# A minibinder against a HEPN domain-containing protein

The starting design is a helical minibinder of 93 residues that rests mainly on its second helix, with support from its first. Its target is a HEPN domain-containing protein from Bacteroidota. Every structure and binding outcome here comes from computed models of the complex, not from measurement.

Target sequence: MERTKADYIEYRIGRSEEAFRDAKLLAGNGSWNSCVNRLYYACFYVVSGLLLDIDIQPKTHKGIKINFLMHFVKTEKIDKSLGKFYTNLHDWRGEGDYADYVDFNKTMVFPLIAETEIFINTIKNLISEK

Starting binder sequence: GLSLEELFEIAIELFEEAKDAKNKKKRRAYAYLFVVAIRQIAAYIEENLSDSDDDSDDDDDDKDFYKNMRKDAQKLLKDFSKVFKDELKLLLQ

Modelled complex:
């Protein structure tokens, strides 16, 4: 079976959509911290697809963040508010158990879900503009 | 999706939680999420004002509703900026 770059990008978009669906199910069950974890991965997967679209495949979560900011946010292809959003999700999930420290609740999660949907759609639109 | 009223309730609660938070990282998270919620409110309002069909004969009450909500959002952001001036600058960079 032959796999193309487009197939790998589509797979990553699919992983993003699955993570977003899982995040919404977790929020429906009151699992707020787990929801935020899945929201991060929803953004992470679609950003990894965007970077692959320009032939960049960083090996770490930090590498993906740095390249996203450098190639798309600093170049103003993506609004800086979405760059801030990704950075905050990355930091909340990342090293030092930041998510445990914040201890998310319903009021924090609902705007995060809405912003994640915007983020995913923005990235998908950029990919499809080729 | 959240209604505009639900978004306002969320933004107000985030502002109050940010003011009450004793932990610096938790305070920053609440303040950041207030800014996120305010942007979502603004987008909701502008979408409904720009989506108004000028061919519609009797939608003036809907436009007045959204214009009043925009003023309320602007006041809430102004109140927030008086308390969290430094945080707002960092979030808008």
């Amino acid at each position: 079976m032959e796999r193309t770059k487009a197939d790998y990008i589509e797979y990553r978009i699919g992983r993003s959509e699955e993570a977003f669906r899982d995040a919404k199910l977790l929020a429906g069950n009151g699992s707020w911290n787990s929801c935020v974890n899945r929201l991060y991965y929803a953004c992470f997967y679609v950003v990894s697809g965007l970077l692959l679209d320009i032939d960049i495949q960083p090996k770490t979560h930090k590498g993906i963040k740095i390249n996203f900011l450098m190639h798309f946010v600093k170049t103003e292809k993506i609004d800086k508010s979405l760059g801030k959003f990704y950075t905050n999700l990355h930091d909340w999930r990342g090293e030092g158990d930041y998510a445990d420290y914040v201890d998310f609740n319903k009021t924090m999660v609902f705007p995060l879900i809405a912003e994640t949907e915007i983020f995913i759609n923005t990235i998908k639109n950029l990919i499809s503009e080729k | 999706g959240l209604s505009l009223e639900e978004l306002f309730e969320i933004a107000i609660e985030l502002f109050e939680e940010a003011k009450d938070a004793k932990n610096k990282k938790k305070r920053r998270a609440y303040a950041y999420l207030f800014v996120v919620a305010i942007r979502q409110i603004a987008a909701y309002i502008e979408e409904n004002l720009s989506d108004s069909d000028d061919d519609s004969d009797d939608d003036d009450d809907d436009k007045d509703f959204y214009k009043n909500m925009r003023k309320d959002a602007q006041k809430l952001l102004k109140d927030f900026s008086k308390v969290f001036k430094d945080e707002l600058k960092l979030l808008l960079q």

Along binder helix 2, Ala29, Tyr32 and Leu33 gather around the target's Trp92, while Tyr30 hydrogen-bonds to target Asn105 and leans against Met108. Farther on, binder Val36 and Gln40 meet target Glu115. From helix 1, Ile10, Glu13 and Leu14 cover the target's Thr107, Met108, Phe110 and Pro111, and binder Leu2 also reaches Phe110.

Each variant is made from, and compared with, the best design so far, called the incumbent. All mutations are in the binder.

## Helix 2 beside the target's aromatic residues

How would you describe the impact of K25V on binding?

Prediction: Negligible, most likely. Lys25, early in helix 2, lies against the target's Tyr98. The shorter valine gives up that contact and only grazes target Val102, while elsewhere a backbone hydrogen bond appears between binder Gln93 and target Lys84. The Tyr98 contact seems dispensable, though the new bond could mask a small loss. The starting design remains the incumbent.

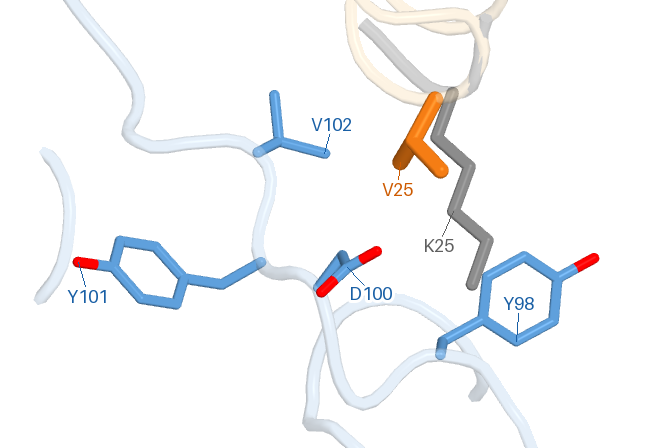
K25V near target Tyr98 and Val102, with the old side chain in gray, the new one in orange and target residues in blue. Here and below, any dashes link polar atoms that lie close in one sampled model; the description keeps to bonds found in a majority of the models.

Would Y32W disrupt binding to the target?

Prediction: Yes, binding is expected to weaken. Tyr32, in helix 2, nestles against the target's Phe85, Asn88 and Trp92. Tryptophan keeps these partners and adds Leu112, but the neighboring binder Leu33 loses touch with Trp92. The larger ring may reach farther at the cost of crowding its neighbor, so the mutation is dropped.

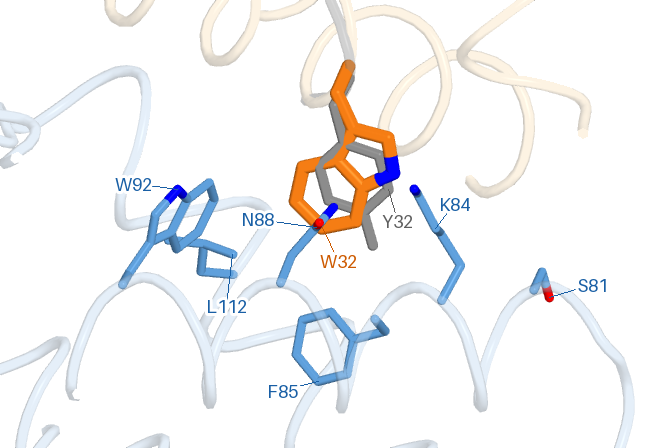
Y32W among target Phe85, Asn88, Trp92 and Leu112.

Is binding better after Y32V, or not?

Prediction: It is not; modelled binding is worse. Valine still meets the target's Asn88 and Trp92 but falls short of Phe85, which the tyrosine ring reaches. Since both a larger and a smaller side chain do worse, the site appears to suit tyrosine's size and shape. Tyr32 stays.

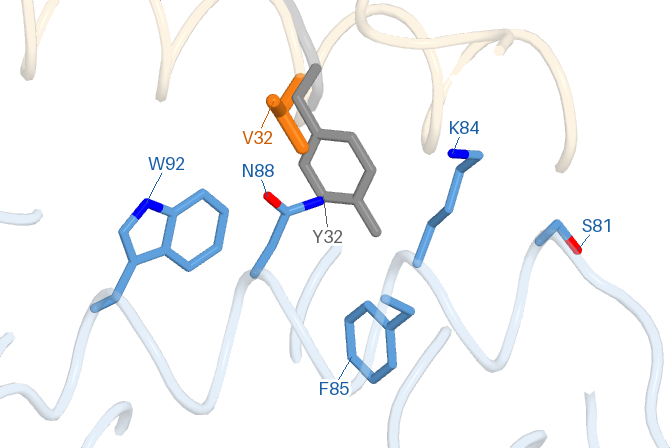
Y32V beside target Phe85, Asn88 and Trp92.

## Around target Pro111, and the binder's C-terminus

If A37Q were adopted, would it be worth keeping for binding purposes?

Prediction: Yes, computed binding improves with it. Ala37, in helix 2, has no lasting contact with the target, whereas glutamine extends to the target's Pro111. The surroundings adjust: binder Leu33 now meets Pro111, while Ile10 and Gln40 stop resting against its ring. Glutamine's methylene groups can cover a nonpolar ring while leaving the amide free to face water, which may explain the gain. This variant becomes the incumbent.

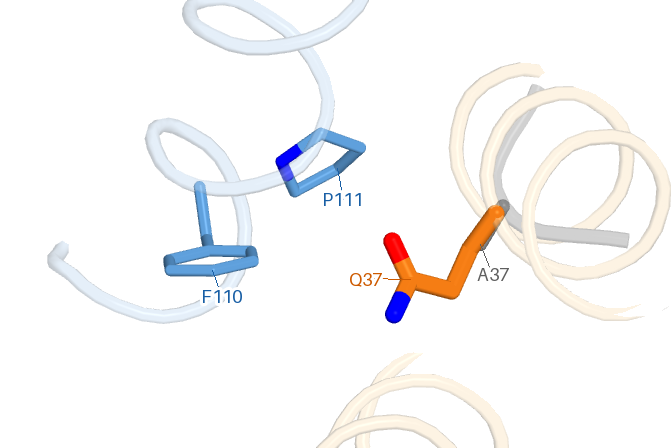
A37Q next to target Phe110 and Pro111.

Is Q93W worth making?

Prediction: Not for binding, as no real change is expected. Gln93, the binder's last residue, sits in a loop and only brushes the target's Lys80. Tryptophan brushes both Lys80 and Lys84, and binder Gln37 slips off target Pro111 in this model. A large ring probably gains little on a chain end with nowhere to bury it. The incumbent is unchanged.

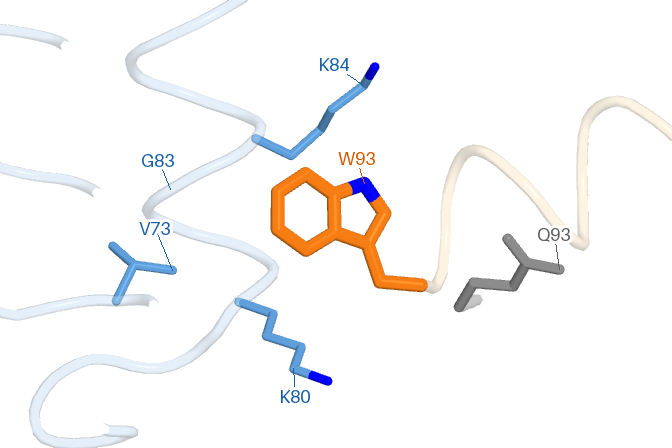
Q93W near target Lys80 and Lys84.

## Helices 1 and 2 over target Met108 and Pro111

How would you describe the impact of L14A on binding?

Prediction: Strongly negative, most likely. Leu14, in helix 1, fits against the target's Thr107 and Met108. With alanine there, the modelling finds no reliable placement for the binder, so no new contacts can be described. Cutting leucine back to a methyl group plausibly leaves a gap in a nonpolar patch. Leu14 is retained.

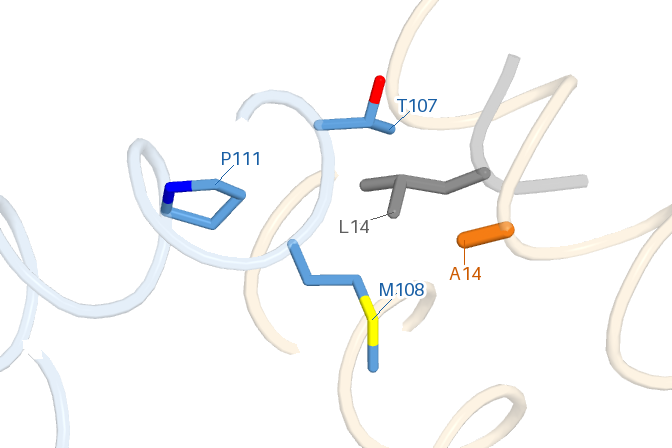
L14A by target Thr107, Met108 and Pro111.

Would Q37N disrupt binding to the target?

Prediction: Yes, predicted binding falls. Asparagine has the same amide as Gln37 but is a methylene shorter, and it only skims the target's Pro111. Binder Ile10 regains Pro111 and binder Lys25 forms a salt bridge with target Glu95, yet these do not make up the difference. With alanine also doing worse than glutamine, reach seems to matter here. Gln37 stays.

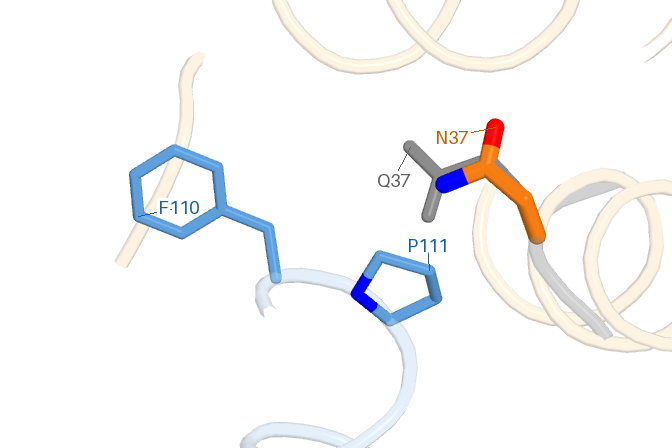
Q37N next to target Phe110 and Pro111.

Is binding better after A29Q, or not?

Prediction: No better; it looks essentially unchanged. In the incumbent, Ala29 of helix 2 touches the target's Val102. Glutamine lies against Trp92 and Met108 instead. There appears to be room for a longer side chain, but the exchange of partners brings no clear benefit, and Ala29 is kept.

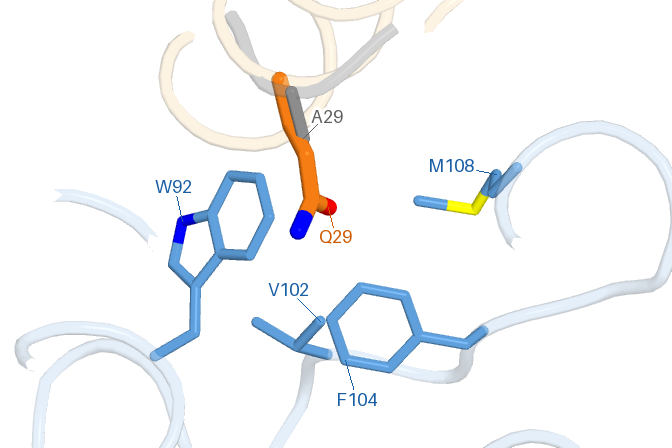
A29Q among target Trp92, Val102 and Met108.

If L14F were adopted, would it be worth keeping for binding purposes?

Prediction: No, computed binding declines sharply with it. Leu14's fit against the target's Thr107 and Met108 gives way to a complex too uncertain to interpret. Phenylalanine is hydrophobic too, but its rigid ring may be too bulky for the space. Together with the alanine variant, this suggests a need for leucine's particular size and shape, whether to meet the target or to brace the binder's own helices. The mutation is discarded.

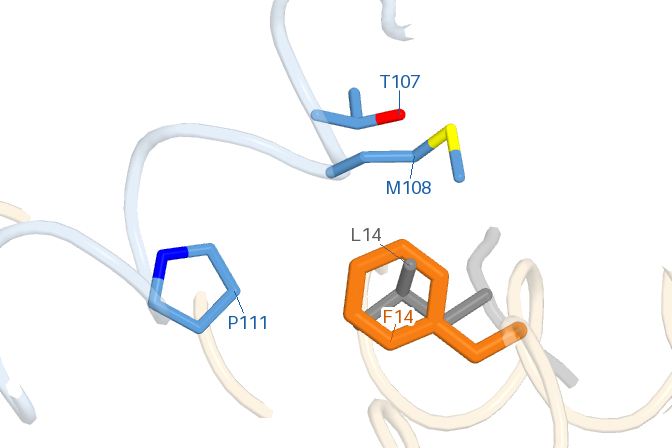
L14F by target Thr107, Met108 and Pro111.

What about L33I for the binder: is it worth it?

Prediction: Probably, yes. A gain in binding is predicted. In the incumbent, Leu33 of helix 2 contacts the target's Met108, Pro111 and Leu112. Isoleucine holds these and recovers Trp92, which leucine touched in the starting design. Binder Ile10 also returns to Pro111, and binder Tyr32 gains a hydrogen bond to the backbone of target Phe85. Branching closer to the backbone seems to fill this hydrophobic hollow more snugly at the same volume. The new incumbent carries both A37Q and L33I.

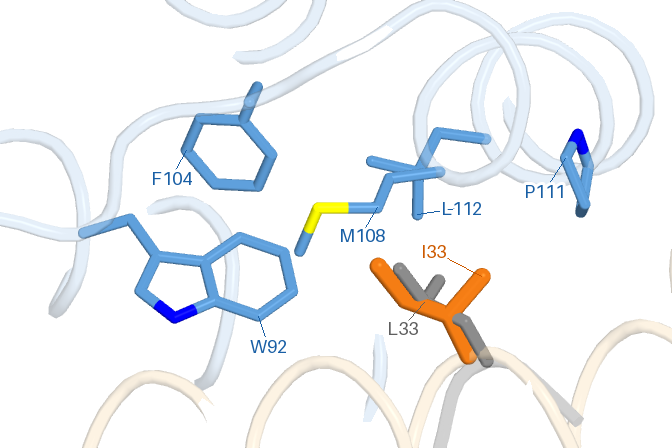
L33I surrounded by target Trp92, Met108, Pro111 and Leu112.

## Helix 2 toward target Glu115 and Leu112

How would you describe the impact of A43H on binding?

Prediction: Negligible, most likely. Position 43 lies farther along helix 2, and neither alanine nor histidine makes a persistent contact with the target. The imidazole ring apparently has no partner within reach, so the incumbent stands.

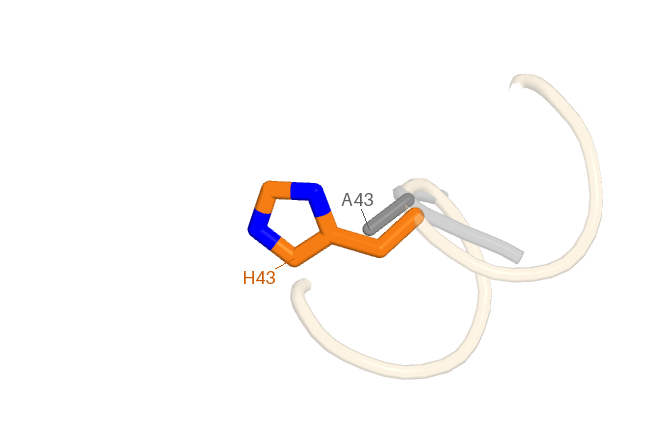
A43H, with no target residue close enough to be drawn.

Would Q40D disrupt binding to the target?

Prediction: Yes, modelled binding suffers. Gln40, in helix 2, hydrogen-bonds to the target's Glu115 and to the backbone of Pro111. Aspartate loses both bonds and sets a negative charge close to Glu115. Glutamine's amide can donate hydrogen bonds whereas a carboxylate cannot, so lost bonding and charge repulsion probably both contribute. Gln40 remains.

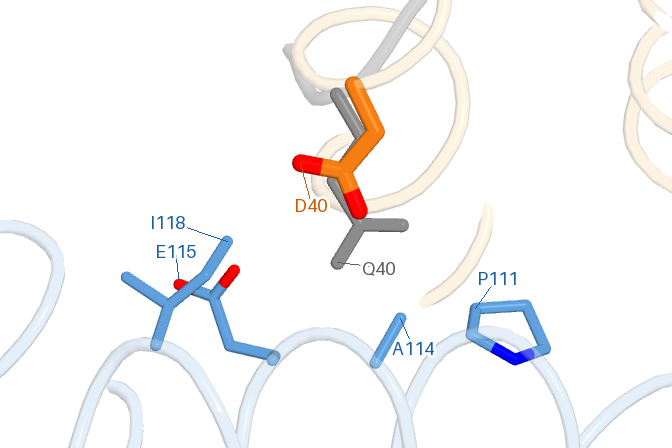
Q40D facing target Pro111 and Glu115.

Is binding better after I33E, or not?

Prediction: No, it is expected to be far worse. Ile33 sits among the target's Trp92, Met108, Pro111 and Leu112, and with glutamate in its place no trustworthy bound arrangement emerges. Burying a carboxylate among these nonpolar side chains would strip it of water without supplying a countercharge, a likely cause of the loss. Ile33 is kept.

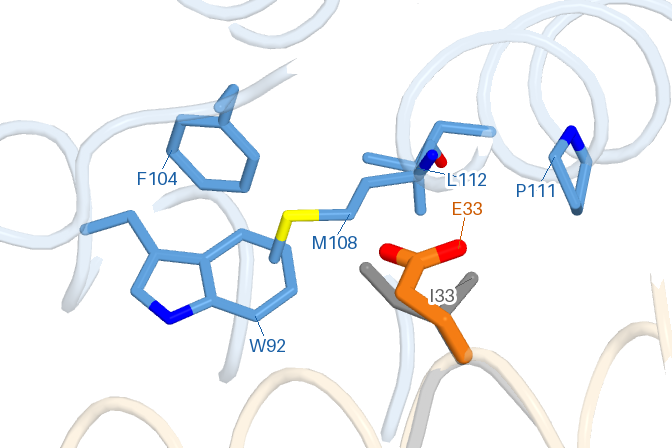
I33E, laid onto the earlier design's pose, among target Trp92, Met108, Pro111 and Leu112.

## Helix 4 and the target loop around Asp100

If D86K were adopted, would it be worth keeping for binding purposes?

Prediction: Not especially; computed binding barely changes. Asp86, in helix 4, does not steadily engage the target, and neither does lysine. Reversing a charge away from the interface seems to matter little, and the mutation is not carried forward.

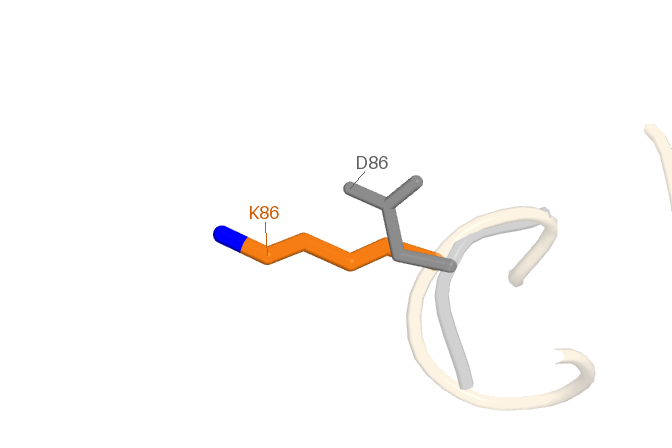
D86K, with no target residue near enough to be shown.

Would K25Y be worth a place in the binder?

Prediction: Not for binding, which is expected to stay level. In the incumbent, Lys25 forms a salt bridge with the target's Glu95 and rests against Asp100. Tyrosine trades these for a hydrogen bond to Asp97 and contact with Asp97, Tyr98 and Tyr101. As valine also made little difference earlier, this target loop appears to accept varied chemistry without rewarding it. Lys25 stays.

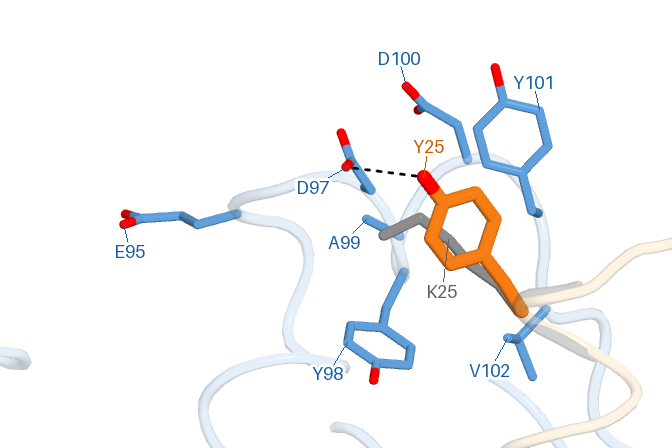
K25Y along the target loop bearing Glu95, Asp97, Tyr98, Asp100 and Tyr101.

How would you describe the impact of N23I on binding?

Prediction: Negligible, most likely. Asn23, in the loop before helix 2, makes only glancing contact with the target's Asp100, and isoleucine makes none that lasts. So faint a contact probably contributes little, and the incumbent holds.

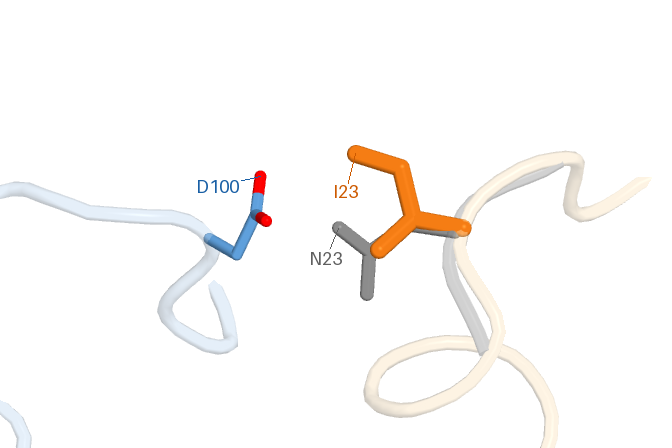
N23I near target Asp100.

## The interface as a whole

The best design overall carries L33I and A37Q. It is predicted to bind far better than the starting design, and its interface is modelled with confidence.

Final binder sequence: GLSLEELFEIAIELFEEAKDAKNKKKRRAYAYIFVVQIRQIAAYIEENLSDSDDDSDDDDDDKDFYKNMRKDAQKLLKDFSKVFKDELKLLLQ

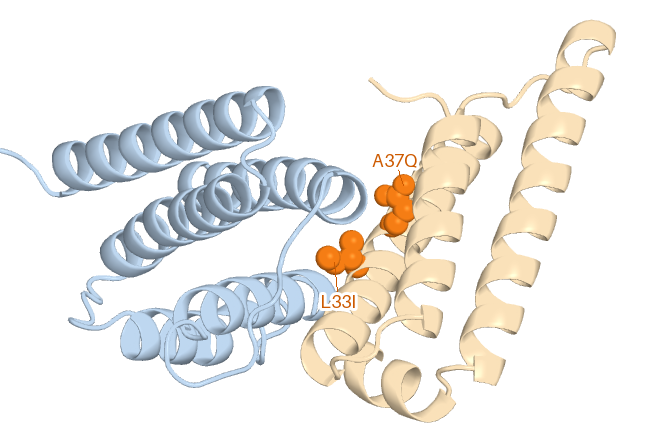
The final complex, with the target in pale blue, the binder in pale orange and the side chains changed by L33I and A37Q as orange spheres.

The predictions favor a closely fitted nonpolar center on the binder: leucine at position 14 against the target's Thr107 and Met108, and isoleucine at 33 among its Trp92, Met108, Pro111 and Leu112. Around that center, they favor tyrosine at 32 to span target Phe85 to Trp92, glutamine at 37 for its reach to Pro111, and glutamine at 40 to hydrogen-bond with Glu115 and the Pro111 backbone. Binder Leu2, Ile10, Glu13, Tyr30 and Val36 also contact the target, but their preferences are untested.

The models argue against shrinking or enlarging the side chains at binder positions 14 and 32, shortening the one at 37, burying a charge at 33, or placing an acid at 40 beside target Glu115. The mutations tried at 23, 25, 29, 43, 86 and 93 leave predicted binding much the same. What the predictions reward on this target is the right shape over its hydrophobic patch, with compatible polar groups at the rim.